Engineer: The target is methylated-DNA--protein-cysteine methyltransferase: MTNFTEQVLGIIKSIPYGTVMTYGQISTYAGNPRGARQVSRILSSMSKKYGLPWHRVINSKGGISLSGEPGFIQGDLLSSEGVQVENKRINLKDYQHFLD

The starting binder is a nanobody: QVQLVESGGGLVQAGGSLRLSCAASGLTVSNYDMAWFRRAPGKEREFVAAIDNLLDYPYYADSVKGRFTISRDHAKNTVSLQMNSLRPEDTAVYYCAAGLDFFTGEHAEPETYDYWGQGTRVTVSA

A model of the two together, with the target as the first chain:
Amino acid sequence: MTNFTEQVLGIIKSIPYGTVMTYGQISTYAGNPRGARQVSRILSSMSKKYGLPWHRVINSKGGISLSGEPGFIQGDLLSSEGVQVENKRINLKDYQHFLD
Amino acid sequence: QVQLVESGGGLVQAGGSLRLSCAASGLTVSNYDMAWFRRAPGKEREFVAAIDNLLDYPYYADSVKGRFTISRDHAKNTVSLQMNSLRPEDTAVYYCAAGLDFFTGEHAEPETYDYWGQGTRVTVSA
Repeated sequence: MTNFTEQVLGIIKSIPYGTVMTYGQISTYAGNPRGARQVSRILSSMSKKYGLPWHRVINSKGGISLSGEPGFIQGDLLSSEGVQVENKRINLKDYQHFLD
Repeated sequence: QVQLVESGGGLVQAGGSLRLSCAASGLTVSNYDMAWFRRAPGKEREFVAAIDNLLDYPYYADSVKGRFTISRDHAKNTVSLQMNSLRPEDTAVYYCAAGLDFFTGEHAEPETYDYWGQGTRVTVSA
């Protein structure tokens, strides 16, 4: 496991209940500002294994990128945490978490 | 070293059924988004079906919905495509693919898959 991957996993695990972070935000905190796609690939390969709160990761426009039923499942998981989701969109101003 | 090997292709009459199988080595099927694509003569690869590694949610092209079923078998490290009510238009070489770009929502795009099999030919006669 690379250092970048370890940092990404740690950041994702740390996203608080009822908040979100973006792919680009996570990649930047992990040391590679251009690594948003790699964050997506880490979520794809490791969410099940590590029990990651993958539903708390969204795109830079506040949107859920997943299509079909999985996208609705992500929205429902966020709504269950008190995040207002409208048409697969979240207001980042209200819900985006930032690291110190 | 990753290998995907398709099998189960053949000649079948319209209305018939075939089951395709994709055996993987060098990767664990349950850790990847798995897909089937097909290429008819003179056409580009087109999406047939996919199954995500997180929720095991199946996706289908509109042309095969209700007739085809994608599934995976973790114990055998395979993914399968059950093809029912086959039509001459289903004639193609069928390819198995594996990728990790589930969260992009682009499961139907060939560019999201990193590994490809060599294909198995399916011919559906009128």

Where do they meet?

Analyst: These structures and outcomes are all predictions, with nothing measured. Numbering runs sequentially along each chain, not by an antibody scheme. The binder's CDR2 and CDR3 cover a largely helical site. The target offers a basic stretch from Arg37 to Lys49, hydrophobic surface around Leu43, Trp54 and Leu66, and a neighbouring patch at Ser67, Glu69 and Pro70.

Engineer: The first trial is Leu100Ala, in CDR3. How does it fare?

Analyst: It ranks lower than the start. Leu100 lies against target Arg41, Ser44 and Ser45, and its backbone hydrogen-bonds to Ser44. Alanine gives no reliable pose, perhaps because a methyl group covers too little of that helix.

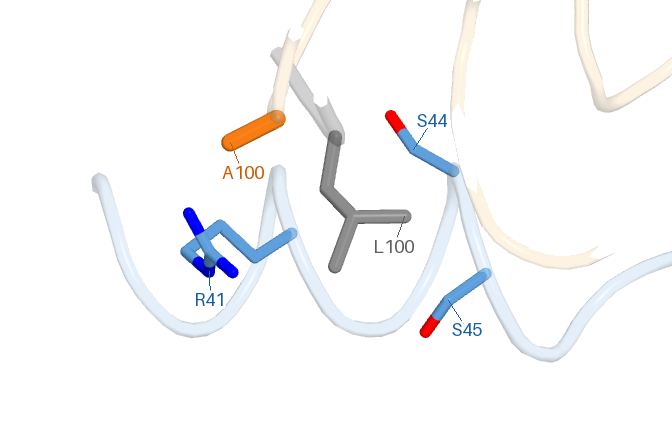
Leu100Ala beside target Arg41, Ser44 and Ser45, with the old side chain gray, the new one orange and target residues blue. The close-ups each come from a single predicted structure, whose polar contacts are dashed; only those that persist from model to model count as bonds in the text.

Engineer: What about Asn53Phe, in CDR2?

Analyst: The predicted effect is negative. Asn53 hydrogen-bonds to the backbone of target Ser44, while its own backbone bonds to target Lys48. The variant cannot be placed confidently, plausibly because the bulky ring cannot replace the amide's hydrogen bond.

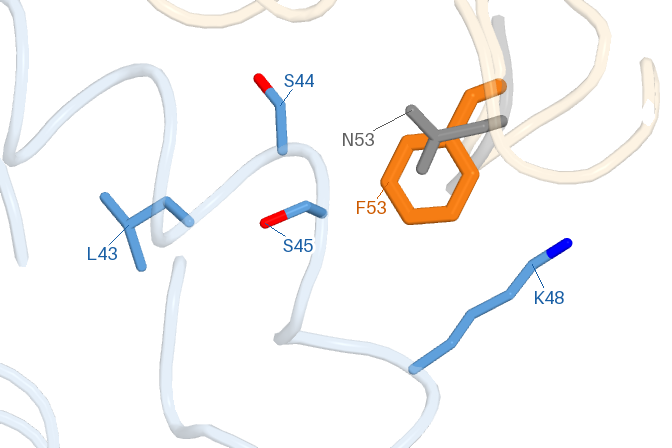
Asn53Phe with target Leu43, Ser44, Ser45 and Lys48.

Engineer: And Tyr57Arg, in the same loop?

Analyst: It is expected to reduce affinity. Tyr57 rests on target Glu69 and Pro70. Arginine could in principle pair with the glutamate, but no dependable complex emerges, suggesting that a ring against proline matters more.

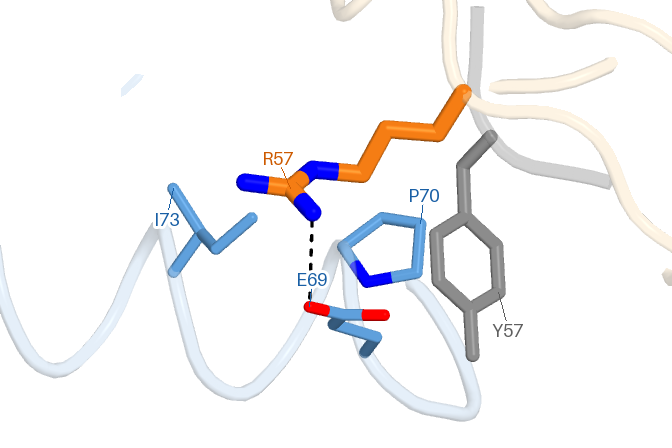
Tyr57Arg with target Glu69, Pro70 and Ile73.

Engineer: What does Asn31Asp do in CDR1?

Analyst: It ranks higher and becomes the parent sequence. Asparagine only grazes target Ser45, and aspartate grazes Ser44 and Ser45. Those contacts hardly explain the gain, though a negative charge may suit this basic stretch.

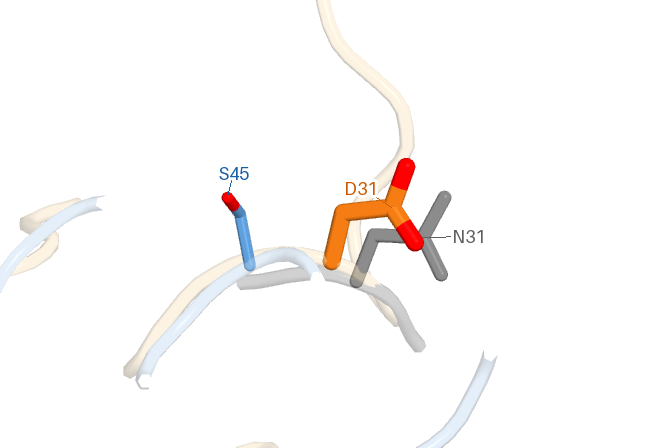
Asn31Asp beside target Ser45.

Engineer: How about Leu54Gln + Phe103Ser, spanning CDR2 and CDR3?

Analyst: This is expected to be a much weaker binder. Binder Leu54 contacts target Ser47, Lys48 and Trp54, while Phe103 sits against target Leu43, Ser44, Trp54 and Leu66. With both made polar, the pose is uncertain. Lost hydrophobic packing is a likely cause, but the trial cannot apportion blame.

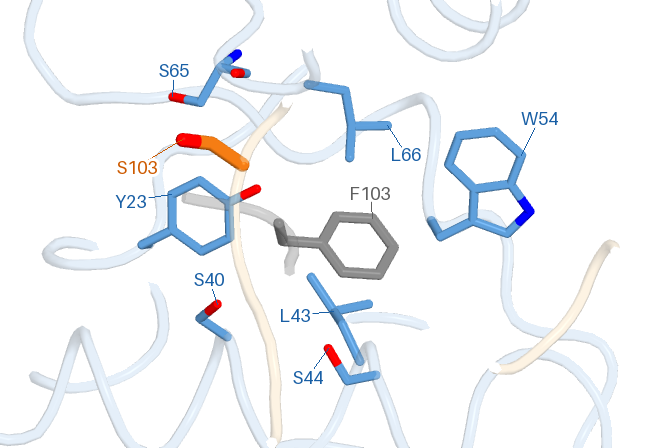
Phe103Ser, laid onto the earlier design's pose, with target residues including Leu43, Ser44, Trp54 and Leu66.

Engineer: And Glu106Ser + His107Pro, both in CDR3?

Analyst: The predicted effect is strongly positive, and both join the parent sequence. Position 106 has no consistent target contact before or after. At 107, a hydrogen bond to target Ser67 gives way to packing against it. Binder Asp101 gains packing on target Arg41, while Leu54 loses its contact with target Lys48. Proline may stiffen the loop favorably, but neither mutation can be credited alone here.

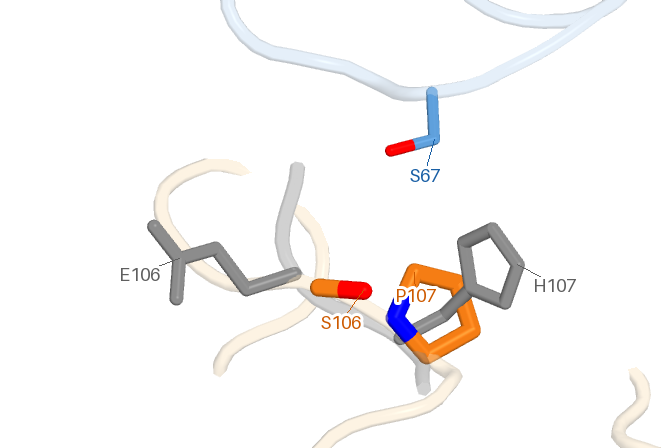
Glu106Ser + His107Pro with target Ser67.

Engineer: What happens with Leu100Asn?

Analyst: It ranks far lower. Asparagine still touches target Arg41 and Ser45 but loses both the packing and the backbone hydrogen bond at Ser44. Binder Asp101 stops packing against Arg41, although Thr104 gains a hydrogen bond to target Ser40. Together with the alanine result, this suggests that position 100 needs nonpolar bulk.

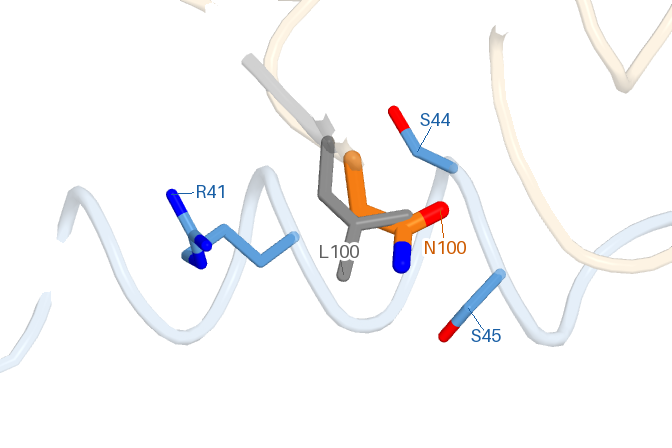
Leu100Asn with target Arg41, Ser44 and Ser45.

Engineer: How does Asp52Ile fare in CDR2?

Analyst: It is expected to enhance affinity and is carried forward. Aspartate makes no lasting contact, whereas isoleucine brushes target Leu66 and Pro70. Removing a charge beside these nonpolar residues may help, though the contact is light. The gain comes despite binder framework Arg72 now lying near target Lys48, another positive charge.

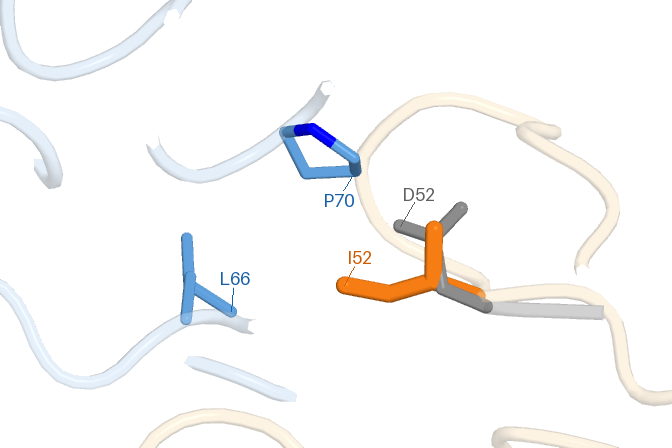
Asp52Ile with target Leu66 and Pro70.

Engineer: What about Leu54Phe?

Analyst: That ranks lower than the parent sequence. Leucine leans on target Trp54, and phenylalanine reaches Ser47 as well. However, binder Asn53 loses its backbone bond to target Lys48, and Leu55 loses contact with target Ile73. The larger ring may displace the loop, at a cost that outweighs separating binder Arg72 from Lys48.

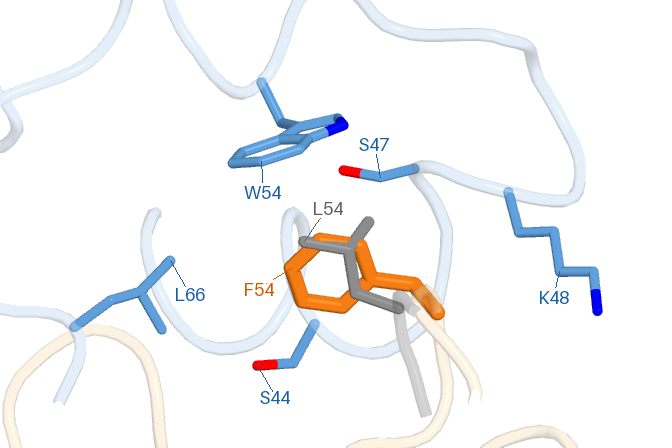
Leu54Phe with target Ser44, Ser47, Lys48, Trp54 and Leu66.

Engineer: And Tyr57Val?

Analyst: A much weaker binder is expected. Tyrosine covers target Glu69 and Pro70, while valine yields no trustworthy pose. Hydrophobicity alone seems insufficient, since this short, branched side chain lacks the ring's reach and flat face.

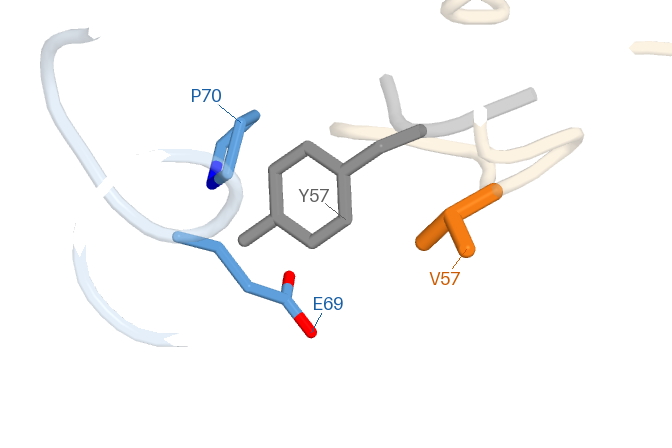
Tyr57Val with target Glu69 and Pro70.

Engineer: What does Phe103Thr do?

Analyst: It is expected to reduce affinity sharply. In the parent sequence, Phe103 nestles among target Tyr23, Leu43, Ser44, Trp54 and Leu66. Threonine trades all that for a hydrogen bond to target Ser40. Elsewhere, binder Asp33 and Asp101 gain hydrogen bonds to target Ser44 and Ser40 respectively, and Ile52 settles against target Pro70. But the salt bridges from binder Asp31 to target Lys49 and from Asp101 to target Arg41 disappear, as does Leu100's packing on Ser44. The new bonds apparently cannot compensate for vacating the hydrophobic patch.

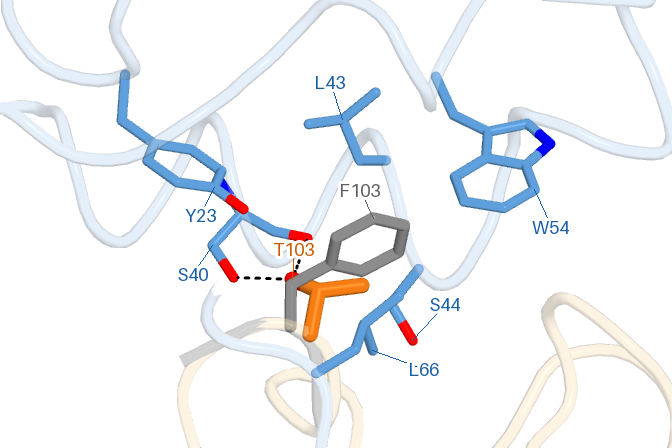
Phe103Thr with target Tyr23, Ser40, Leu43, Ser44, Trp54 and Leu66.

Engineer: How about Tyr57His + Tyr59His, in CDR2?

Analyst: The pair ranks far lower. Both tyrosines touch target Pro70, and Tyr59 also lies against target Ser67 and hydrogen-bonds to its backbone. The histidines leave the binding arrangement unresolved. Their smaller, more polar rings may not span this patch, though their separate effects are unknown.

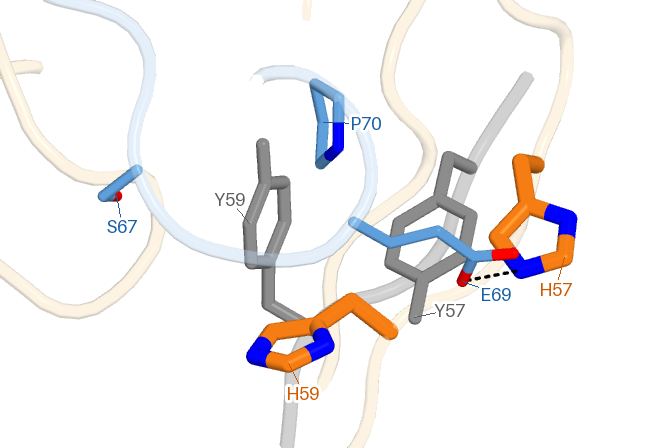
Tyr57His + Tyr59His with target Ser67, Glu69 and Pro70.

Engineer: And Asp56Asn + Tyr57Ile?

Analyst: The predicted effect is strongly negative. The mutations remove the charge behind Asp56's salt bridge to target Lys48 and the ring over target Glu69 and Pro70, and no convincing pose remains. Other replacements of Tyr57 hurt on their own, so this says little about Asp56 itself.

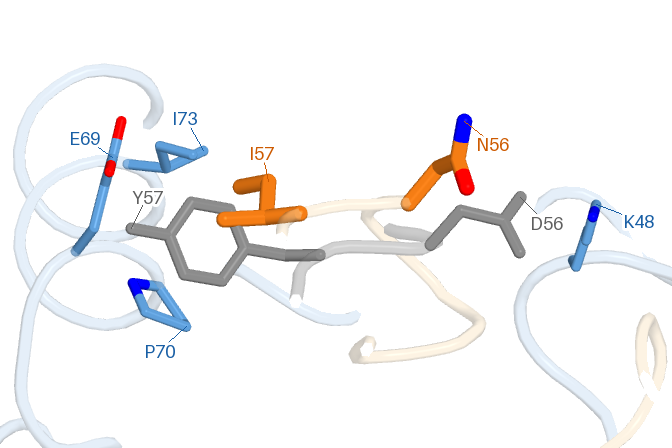
Asp56Asn + Tyr57Ile with target Lys48, Glu69, Pro70 and Ile73.

Engineer: What happens with Pro107Val?

Analyst: It is expected to be a weaker binder. Proline rests against target Ser67, while valine holds no stable contact. Binder Tyr59 also loses its packing there, although Ile52 and Phe102 gain packing on target Pro70 and Leu66 respectively. This supports a role for proline itself, perhaps in shaping the loop.

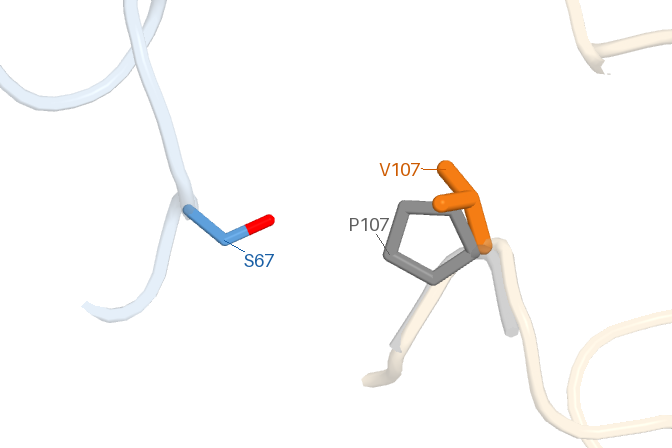
Pro107Val beside target Ser67.

Engineer: How does Thr104Leu fare in CDR3?

Analyst: It ranks about the same, so the parent sequence stays. Leucine keeps threonine's contact with target Tyr23, and both it and binder Phe103 pick up target Ser40. Meanwhile, binder Asp114 loses a salt bridge to target Arg37, so the changes may cancel.

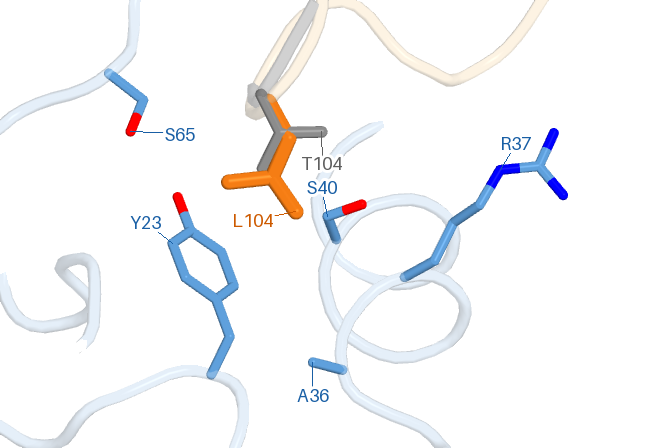
Thr104Leu with target Tyr23, Ala36, Arg37, Ser40 and Ser65.

Engineer: And Asn53Asp?

Analyst: Predicted affinity falls steeply. Asn53 bonds to the backbone of target Ser44, and with aspartate the binder has no well-defined placement. Aspartate is similar in size but, like phenylalanine, cannot donate a side-chain hydrogen bond, which points to the amide donor as the important feature.

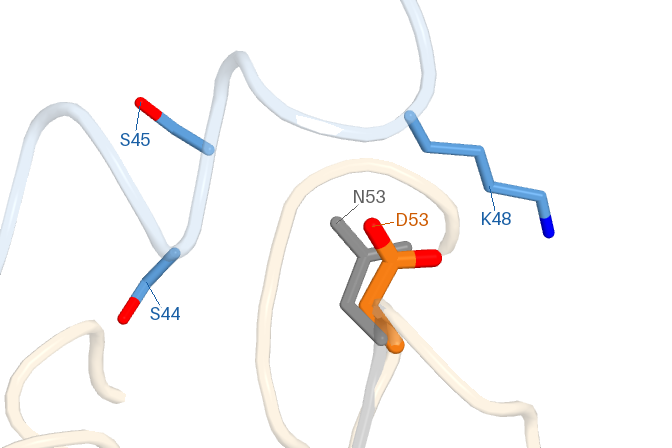
Asn53Asp with target Ser44, Ser45 and Lys48.

Engineer: Which design is best overall?

Analyst: The one carrying Asn31Asp + Asp52Ile + Glu106Ser + His107Pro, which ranks far higher than the start and has a confidently predicted interface. Its sequence is: QVQLVESGGGLVQAGGSLRLSCAASGLTVSDYDMAWFRRAPGKEREFVAAIINLLDYPYYADSVKGRFTISRDHAKNTVSLQMNSLRPEDTAVYYCAAGLDFFTGSPAEPETYDYWGQGTRVTVSA

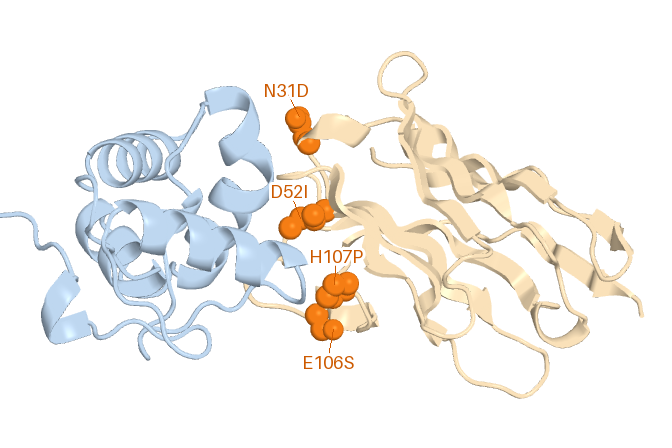
The whole final complex, with the target pale blue, the binder pale orange and side chains that differ from the start as orange spheres.

Engineer: So what does this target want from a binder?

Analyst: In CDR3, the predictions favor a large aromatic at 103 against the target's hydrophobic patch, leucine at 100 along the helix, and proline at 107, here accompanied by Ser106. Position 104 tolerates threonine or leucine. In CDR2, they favor an amide donor at 53, tyrosine at 57 over target Pro70, and aliphatic residues at 52 and 54. Binder Tyr59 and Asp56 look useful, though neither is changed alone. Binder Asp31, Asp56, Asp101 and Asp114 complement the target's lysines and arginines.

The predictions argue against smaller or polar replacements at 100 and 103, losing the donor at 53 or the tyrosine at 57, and adding bulk at 54, where an extra contact comes with the loss of neighbouring ones.